Designing a minibinder against FtsE

The target is the cell division protein FtsE from Campylobacterota: MGVLVEAKSLYVGYKNEPIIRNANFKIYTKDFVFLTGVSGSGKTTIIKSLYGEVPVLKGSLNVGGIELNKIRKSKLSYLRKYLGVVFQDYKLIPEWTILKNVMLPMLIAGIDKKTAEEEAMKLLNKVKLSHKLDKFPAELSGGEQQRAAIARAIIHDPVMILADEPISGLDEYSANLVMELFIMANREKDITIMIASHSLPQTFNINYRQIHLEKGQVYELS

The starting binder is: RRRRDDDDDDDELSEDVLEMLADYLFIFGNPRGFFKVITDDLDDLSEEEKEELYKEFKEEYDDLKDDYFDNDDEDVDDRIMSMIRKFIRR

Predicted structure:
Amino acid sequence: MGVLVEAKSLYVGYKNEPIIRNANFKIYTKDFVFLTGVSGSGKTTIIKSLYGEVPVLKGSLNVGGIELNKIRKSKLSYLRKYLGVVFQDYKLIPEWTILKNVMLPMLIAGIDKKTAEEEAMKLLNKVKLSHKLDKFPAELSGGEQQRAAIARAIIHDPVMILADEPISGLDEYSANLVMELFIMANREKDITIMIASHSLPQTFNINYRQIHLEKGQVYELS
Amino acid sequence: RRRRDDDDDDDELSEDVLEMLADYLFIFGNPRGFFKVITDDLDDLSEEEKEELYKEFKEEYDDLKDDYFDNDDEDVDDRIMSMIRKFIRR
């Protein structure tokens, strides 16, 4: 089991103001990690630091063998190719069908349309959206949109998915389907999962680790 | 290309969506595939017209590619998003 992410005495934040202070943690390949803490504790800041949007102020942050301190943009783009990011606001393209939204990463990678469509349909079927392929985001509930966004993040086979509050505001049924998709990605595709959440979801039969944030301090609880 | 009201914000794409598209465009480095995806729904253009439009897109992409990777943040991200907005709107 290899180390995928290592933070050593890590300070990250916005221009001269650290939000995360002296953080030490590791994420291993194939881990399933919940990053917990109250709103404003720094969860989004940690998520954004892992794909290089928020700079390292002090210490070190290594992702996939790549040091993010003062990283050049070309190296960062190389790293980002292997990351899937799921945002709280879905970021689906409203003028496109759900099927086209999910196909996007494969199409841009040069995969032919028929192959991309087949793979997208398999993922959407797994999340109970096979009957809504031709629908637009505005015709879907928040939970349905979130499942589509996660399918898009999975389809190009990243080594790690970073999800920021992916079940916030969803009913229990929708939250369970979203969590089942992350579990499938982790167990079947060996994708490392990090989910930022205010609290742990209820019962899922998985081995997970918990990293907790409180007032910019990082603690491992499991 | 038909506009309904005015030139600002009528395309309905948020800055966050445009940033994601820019990341996909430059991370995968496939301007032809990207262009096909964002113009697939343009029914009022012939294939010849789409090919001429692609040549414009490719020139802008090539001009922006080096600036994007040199980490020159002066207006580069805004220029990329403006390019994507221009071609996705038609």

All structures and outcomes here are computed predictions, not laboratory measurements.

1. What happens on changing the binder's leucine 13 to valine, aspartate 16 to tryptophan, leucine 21 to valine and phenylalanine 69 to serine? In the parent, meaning the best design so far, these respectively touch target Pro94, sit near the like-charged Asp89, rest on Ile93 and Leu104, and meet Ser74. Result: predicted affinity is lower, so the parent stays. The binder shifts, with Trp16 lying against target Tyr51, Arg80, Val85 and Phe87, while the three smaller side chains give up Pro94, Ile93 and Ser74. The tryptophan's new contacts probably fail to repay the lost packing.

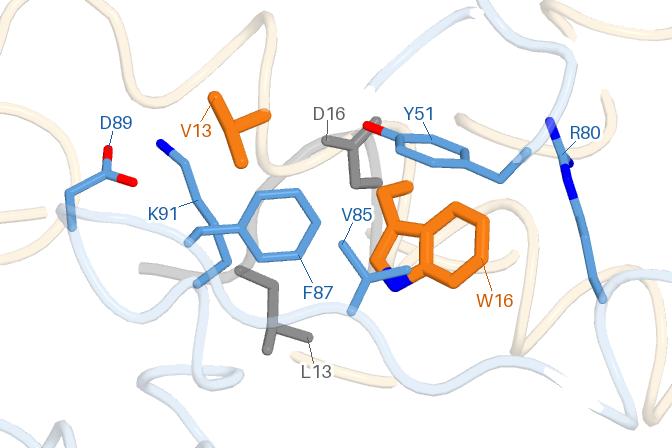
Aspartate 16 to tryptophan and leucine 13 to valine near target Tyr51, Phe87 and Asp89, with the parent overlaid on the new pose (old side chains gray, new orange, target blue). In every panel, a dashed line is a polar contact in that particular model; some don't hold up in repeat predictions, and the text doesn't count them.

2. What about leucine 13 to glycine with isoleucine 27 to valine? Leu13 reaches target Pro94 from a loop, and Ile27, in helix 1, touches target Ser77, Arg80 and Lys81. Result: the variant has lower predicted affinity and is dropped. Gly13 only grazes target Lys91, and Val27 no longer reaches Arg80. Both mutations remove nonpolar surface without adding a polar partner, which may explain the loss.

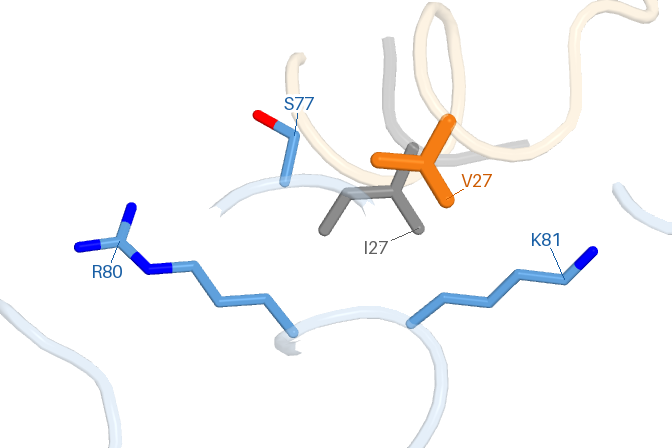
Isoleucine 27 to valine, beside target Ser77, Arg80 and Lys81.

3. How does isoleucine 27 to serine fare alongside phenylalanine 69 to tyrosine? Ile27 lies on target Ser77, Arg80 and Lys81, and Phe69, in helix 3, on Ser74. Result: predicted affinity is much higher, and this becomes the parent. Ser27 keeps Arg80 and Lys81, and Tyr69 keeps Ser74. Binder Asp23 gains a salt bridge to target Arg80, and binder Val37 reaches Leu104. A small polar residue may suit this charged patch and leave room for the bridge, though neither mutation is tested alone.

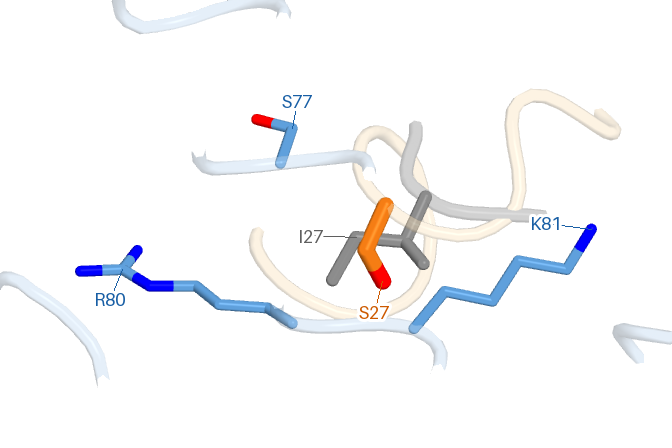
Isoleucine 27 to serine, beside target Ser77, Arg80 and Lys81.

4. What follows from phenylalanine 28 to methionine and valine 37 to leucine? Phe28 sits among target Lys81, Ile108, Ala109 and His156. Val37, in helix 2, touches target Trp96, Leu104 and Leu107, and its backbone hydrogen-bonds to Lys100. Result: predicted affinity is much lower, and neither is kept. Met28 loses His156, while Leu37 adds packing against Lys100 and Ile108. The flat ring may be missed, or the leucine may crowd its site.

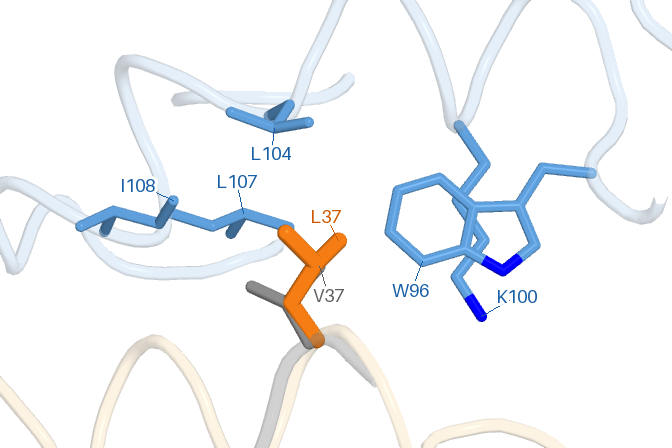
Valine 37 to leucine, among target Trp96, Lys100, Leu104, Leu107 and Ile108.

5. What do aspartate 16 to serine and isoleucine 88 to methionine do? Asp16 touches target Lys91 but lies close to the negative Asp89, while Ile88, in helix 4, rests on target Trp96. Result: higher predicted affinity makes this the new parent. Ser16 hydrogen-bonds to Asp89 and Lys91, and Met88 stays on Trp96, although binder Val37 leaves Leu104. Trading charge repulsion for hydrogen bonds is a plausible reason, but the methionine may contribute too.

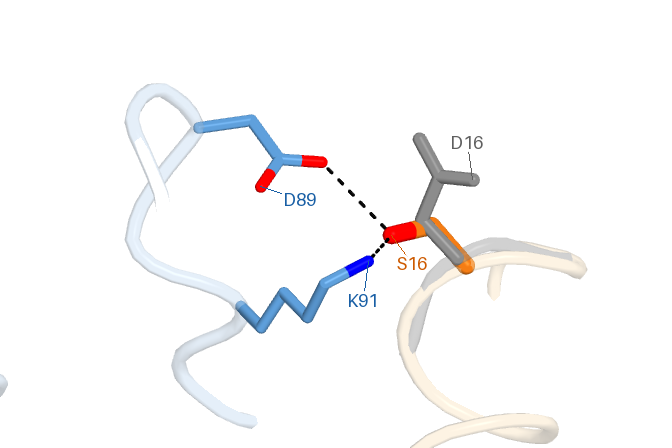
Aspartate 16 to serine, with target Asp89 and Lys91.

6. How does the binder respond to valine 37 to tryptophan and aspartate 77 to tryptophan? Val37 contacts target Trp96, Leu107 and Lys100, and Asp77, in helix 4, forms a salt bridge with target Lys73. Result: the parent stands, as predicted affinity is much lower. Trp37 touches Lys100 and Leu107 but loses Trp96 and the backbone hydrogen bond, and Trp77 hardly meets Lys73. Excess bulk and the broken bridge could each be costly.

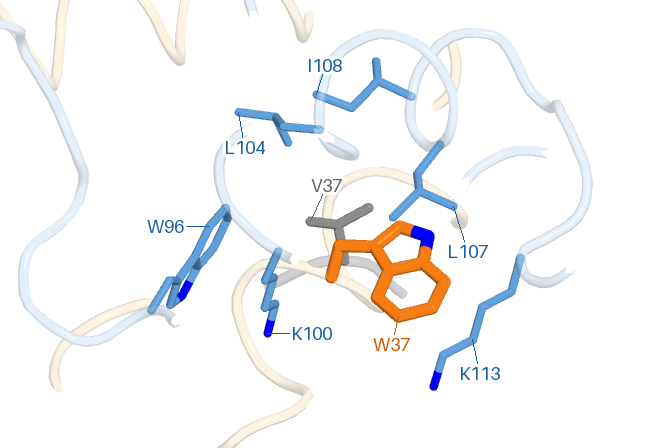
Valine 37 to tryptophan, near target Trp96, Lys100 and Leu107.

7. What comes of leucine 13 to asparagine with methionine 88 to arginine? The old side chains lie on the rings of target Pro94 and Trp96, respectively. Result: predicted affinity falls much lower, and the variant is discarded. Asn13 has no lasting contact, and Arg88 trades Trp96 for a salt bridge with target Glu95. That charge pair apparently cannot replace the nonpolar packing lost at the two sites.

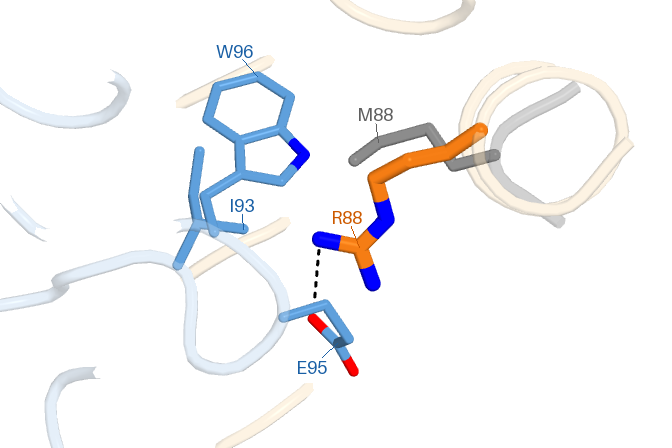
Methionine 88 to arginine, with target Ile93, Glu95 and Trp96.

8. What about aspartate 40 to lysine and tyrosine 69 to leucine? Asp40, in helix 2, pairs with target Lys113, and Tyr69 touches target Ser74. Result: predicted affinity is about the same, and the parent is retained. Leu69 still meets Ser74, but Lys40 finds no steady partner, and binder Asp41 also loses its bridge to target Lys100. These salt bridges may be worth little, as is common where water competes for the charges.

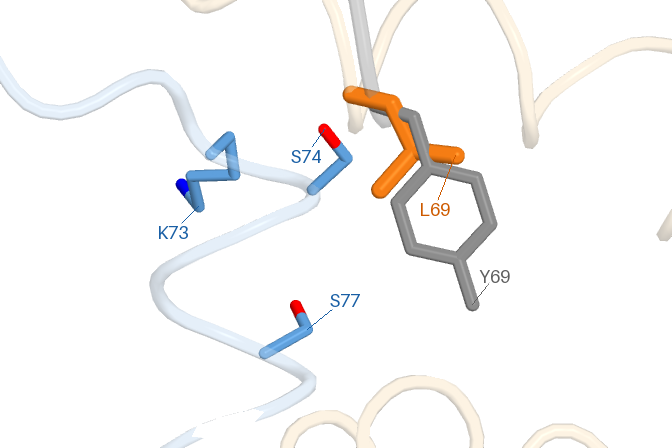
Tyrosine 69 to leucine, near target Lys73, Ser74 and Ser77.

9. What is the effect of valine 17 to lysine, phenylalanine 28 to leucine, asparagine 71 to threonine and arginine 90 to glutamate? In helix 1, Val17 touches target Lys91 and Ile93, and Phe28 touches Lys81, Ile108, Ala109 and His156. In the loops, Asn71 skims target Lys73 and Arg90 has no stable contact. Result: much lower predicted affinity rules the set out. Lys17 leaves Ile93 for target Leu92 and Pro94, and Leu28 touches only Pro105 and Ile108, while Thr71 and Glu90 add nothing. A charge at a nonpolar site and the missing ring are both plausible causes.

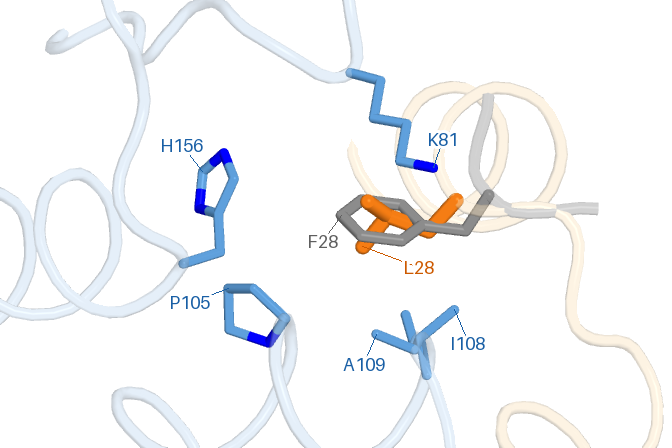
Phenylalanine 28 to leucine, among target Lys81, Pro105, Ile108, Ala109 and His156.

10. How do valine 17 to isoleucine, tyrosine 24 to methionine, glycine 33 to alanine and asparagine 71 to threonine fare together? Val17 touches target Lys91 and Ile93, and Tyr24, in helix 1, covers Leu104, Pro105 and Ile108. Gly33, in helix 2, only brushes target Leu107 and Ile108, as Asn71 does Lys73. Result: predicted affinity is higher, and all four carry forward. Ile17, Met24 and Thr71 keep the same partners, while Ala33 and Val37 now rest on Ile108. Binder Ser27 gains a hydrogen bond to the backbone of target Ser77, and binder Asn30 loses one to that of Ile108. A closer nonpolar fit may be responsible, perhaps aided by alanine's preference for helices.

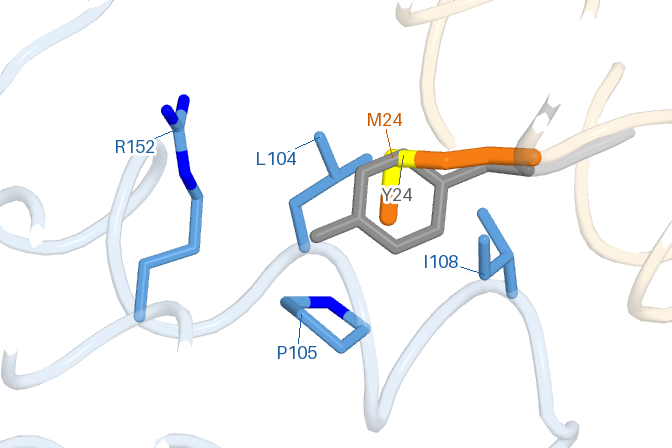
Tyrosine 24 to methionine, with target Leu104, Pro105, Ile108 and Arg152.

11. What happens with arginine 1 to glutamate and phenylalanine 26 to tyrosine? Arg1 makes no lasting contact, and Phe26, in helix 1, just grazes target Ser77. Result: predicted affinity is essentially unchanged, and neither is adopted. Glu1 stays free and Tyr26 still only grazes Ser77, so both positions seem peripheral.

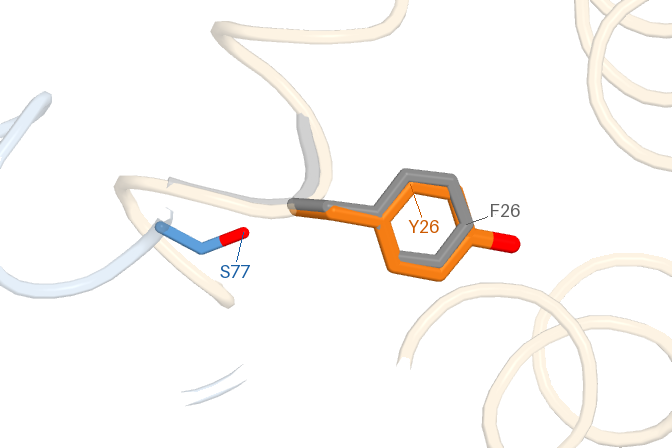
Phenylalanine 26 to tyrosine, beside target Ser77.

12. What follows from serine 16 to glutamine, methionine 24 to tyrosine, alanine 33 to glycine and aspartate 77 to glycine? Ser16 hydrogen-bonds to target Asp89 and Lys91, Met24 covers Leu104, Pro105 and Ile108, Ala33 touches Ile108, and Asp77 pairs with Lys73. Result: the parent remains, since predicted affinity is lower. Gln16 touches Lys91 without either hydrogen bond, Gly33 and Val37 lose their packing on Ile108, and Gly77 has no salt bridge. Tyr24 keeps the same neighbours, and binder Asn30 regains its hydrogen bond, which seems too little to offset the losses.

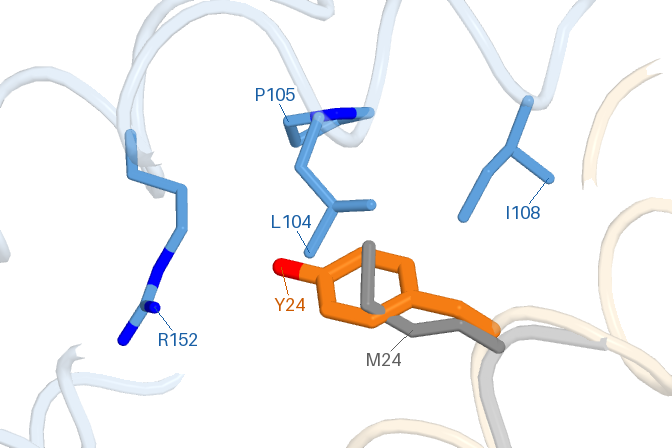
Methionine 24 to tyrosine, with target Leu104, Pro105, Ile108 and Arg152.

13. What about valine 37 to alanine with aspartate 75 to glutamate? Val37 touches target Trp96, Leu107 and Ile108 and bonds to Lys100 through its backbone, while Asp75, in helix 4, has no steady partner. Result: predicted affinity holds about level, and the parent is kept. Ala37 retains Leu107 and the hydrogen bond, Glu75 stays free, and binder Leu13 slips off target Pro94. The valine's extra packing appears dispensable.

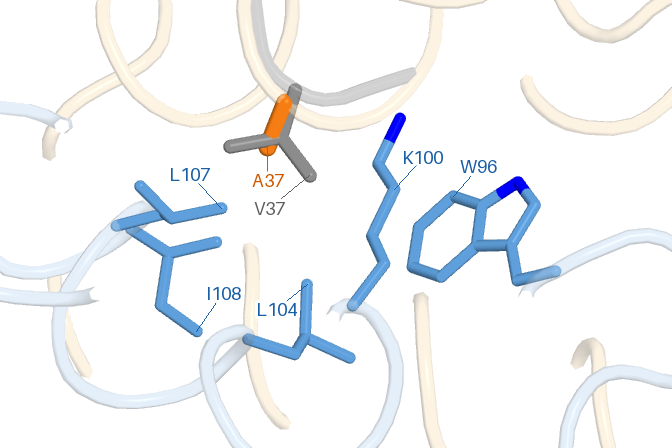
Valine 37 to alanine, near target Trp96, Lys100, Leu107 and Ile108.

14. What do isoleucine 17 to tryptophan and asparagine 30 to tyrosine do? Ile17 sits against target Lys91 and Ile93, and Asn30, in a loop, lightly touches target Ile108, Ala109 and Gly110. Result: predicted affinity is much lower, and both are dropped. The binder cannot be placed reliably, so there are no contacts to explain the loss. One guess is that the large rings do not fit.

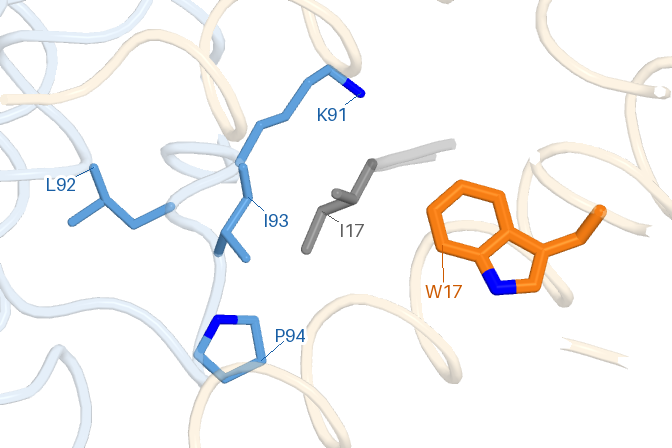
Isoleucine 17 to tryptophan, overlaid on the parent's pose beside target Lys91, Leu92, Ile93 and Pro94.

15. How do isoleucine 17 to alanine, alanine 33 to arginine, isoleucine 38 to leucine and tyrosine 68 to phenylalanine combine? Ile17 touches target Lys91 and Ile93, and the others touch Ile108, Trp96 and Lys73, respectively. Result: this variant is set aside with much lower predicted affinity. Ala17 loses Lys91, and binder Met20 moves from target Phe87 and Arg152 to Ile93 and Leu104. Arg33 adds a hydrogen bond to the backbone of target Ala109, while Leu38 and Phe68 keep their partners. Disturbed packing along helix 1 may outweigh the new bond.

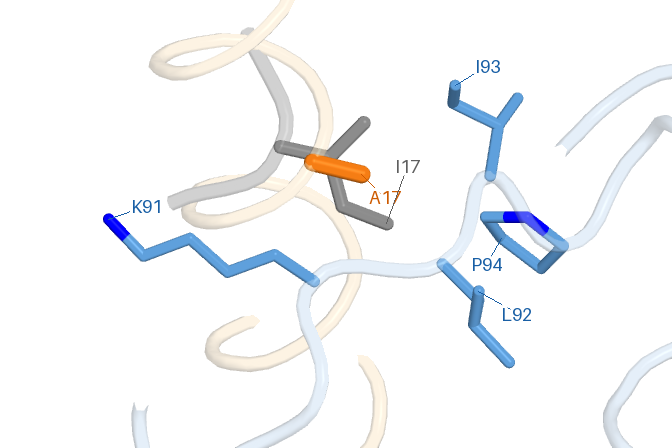
Isoleucine 17 to alanine, beside target Lys91, Leu92, Ile93 and Pro94.

16. What comes of phenylalanine 28 to tryptophan, phenylalanine 34 to methionine, isoleucine 38 to alanine and methionine 88 to leucine? Phe28 meets target Lys81, Ile108, Ala109 and His156, Phe34 touches Ile108, and Ile38 and Met88 both rest on Trp96. Result: predicted affinity is much lower, leaving the parent in place. Trp28 loses His156, Met34 keeps Ile108, and Ala38 and Leu88 scarcely reach Trp96. A poorer fit at position 28 and the uncovering of Trp96 are both likely costs.

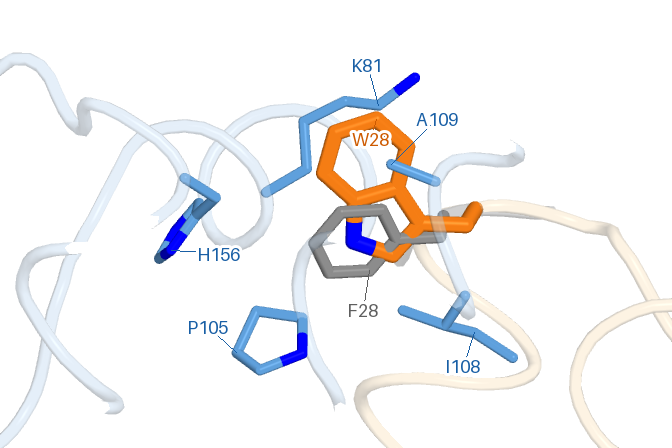
Phenylalanine 28 to tryptophan, among target Lys81, Pro105, Ile108, Ala109 and His156.

The best design is variant 10, which also carries the mutations of variants 3 and 5. Its interface is modelled with confidence, and its predicted affinity is much higher than that of the starting binder.

Its sequence is: RRRRDDDDDDDELSESILEMLADMLFSFGNPRAFFKVITDDLDDLSEEEKEELYKEFKEEYDDLKDDYYDTDDEDVDDRIMSMIRKFMRR

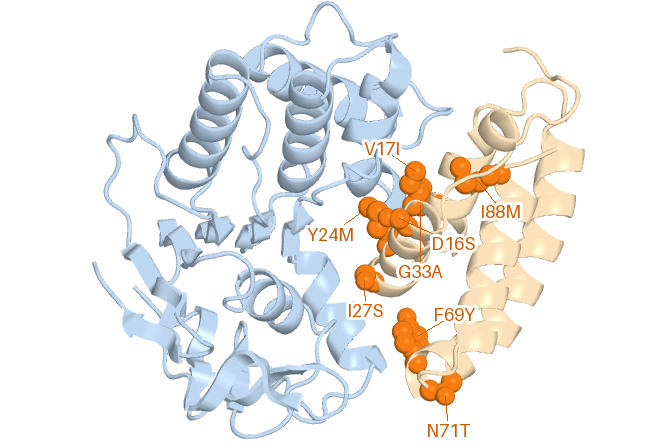
The final complex, with the target pale blue, the binder pale orange and side chains that differ from the start as orange spheres.

What does FtsE want from a binder? The mutations come in groups, so preferences at single positions are inferences. The predictions favor a closely fitted nonpolar face: binder Ile17, Met20 and Leu21 along the target's Phe87 to Ile93 loop, binder Met24, Phe28, Ala33 and Phe34 around target Ile108, and binder Ile38 and Met88 on target Trp96. Phenylalanine looks preferred at 28, where every replacement loses target His156 and belongs to a variant with much lower predicted affinity. Position 37 appears to suit a small residue, valine or alanine.

Around that face, the predictions favor small polar side chains: Ser16 by target Asp89 and Lys91, and Ser27 by Ser77 and Arg80, next to the salt bridge from binder Asp23. The bridge from binder Asp77 to target Lys73 may be worth keeping, whereas those from Asp40 and Asp41 seem optional. The predictions lean against a negative or bulky residue at 16, a charged, tiny or very large one at 17, added bulk at 37, and giving up nonpolar packing at 13, 38 or 88.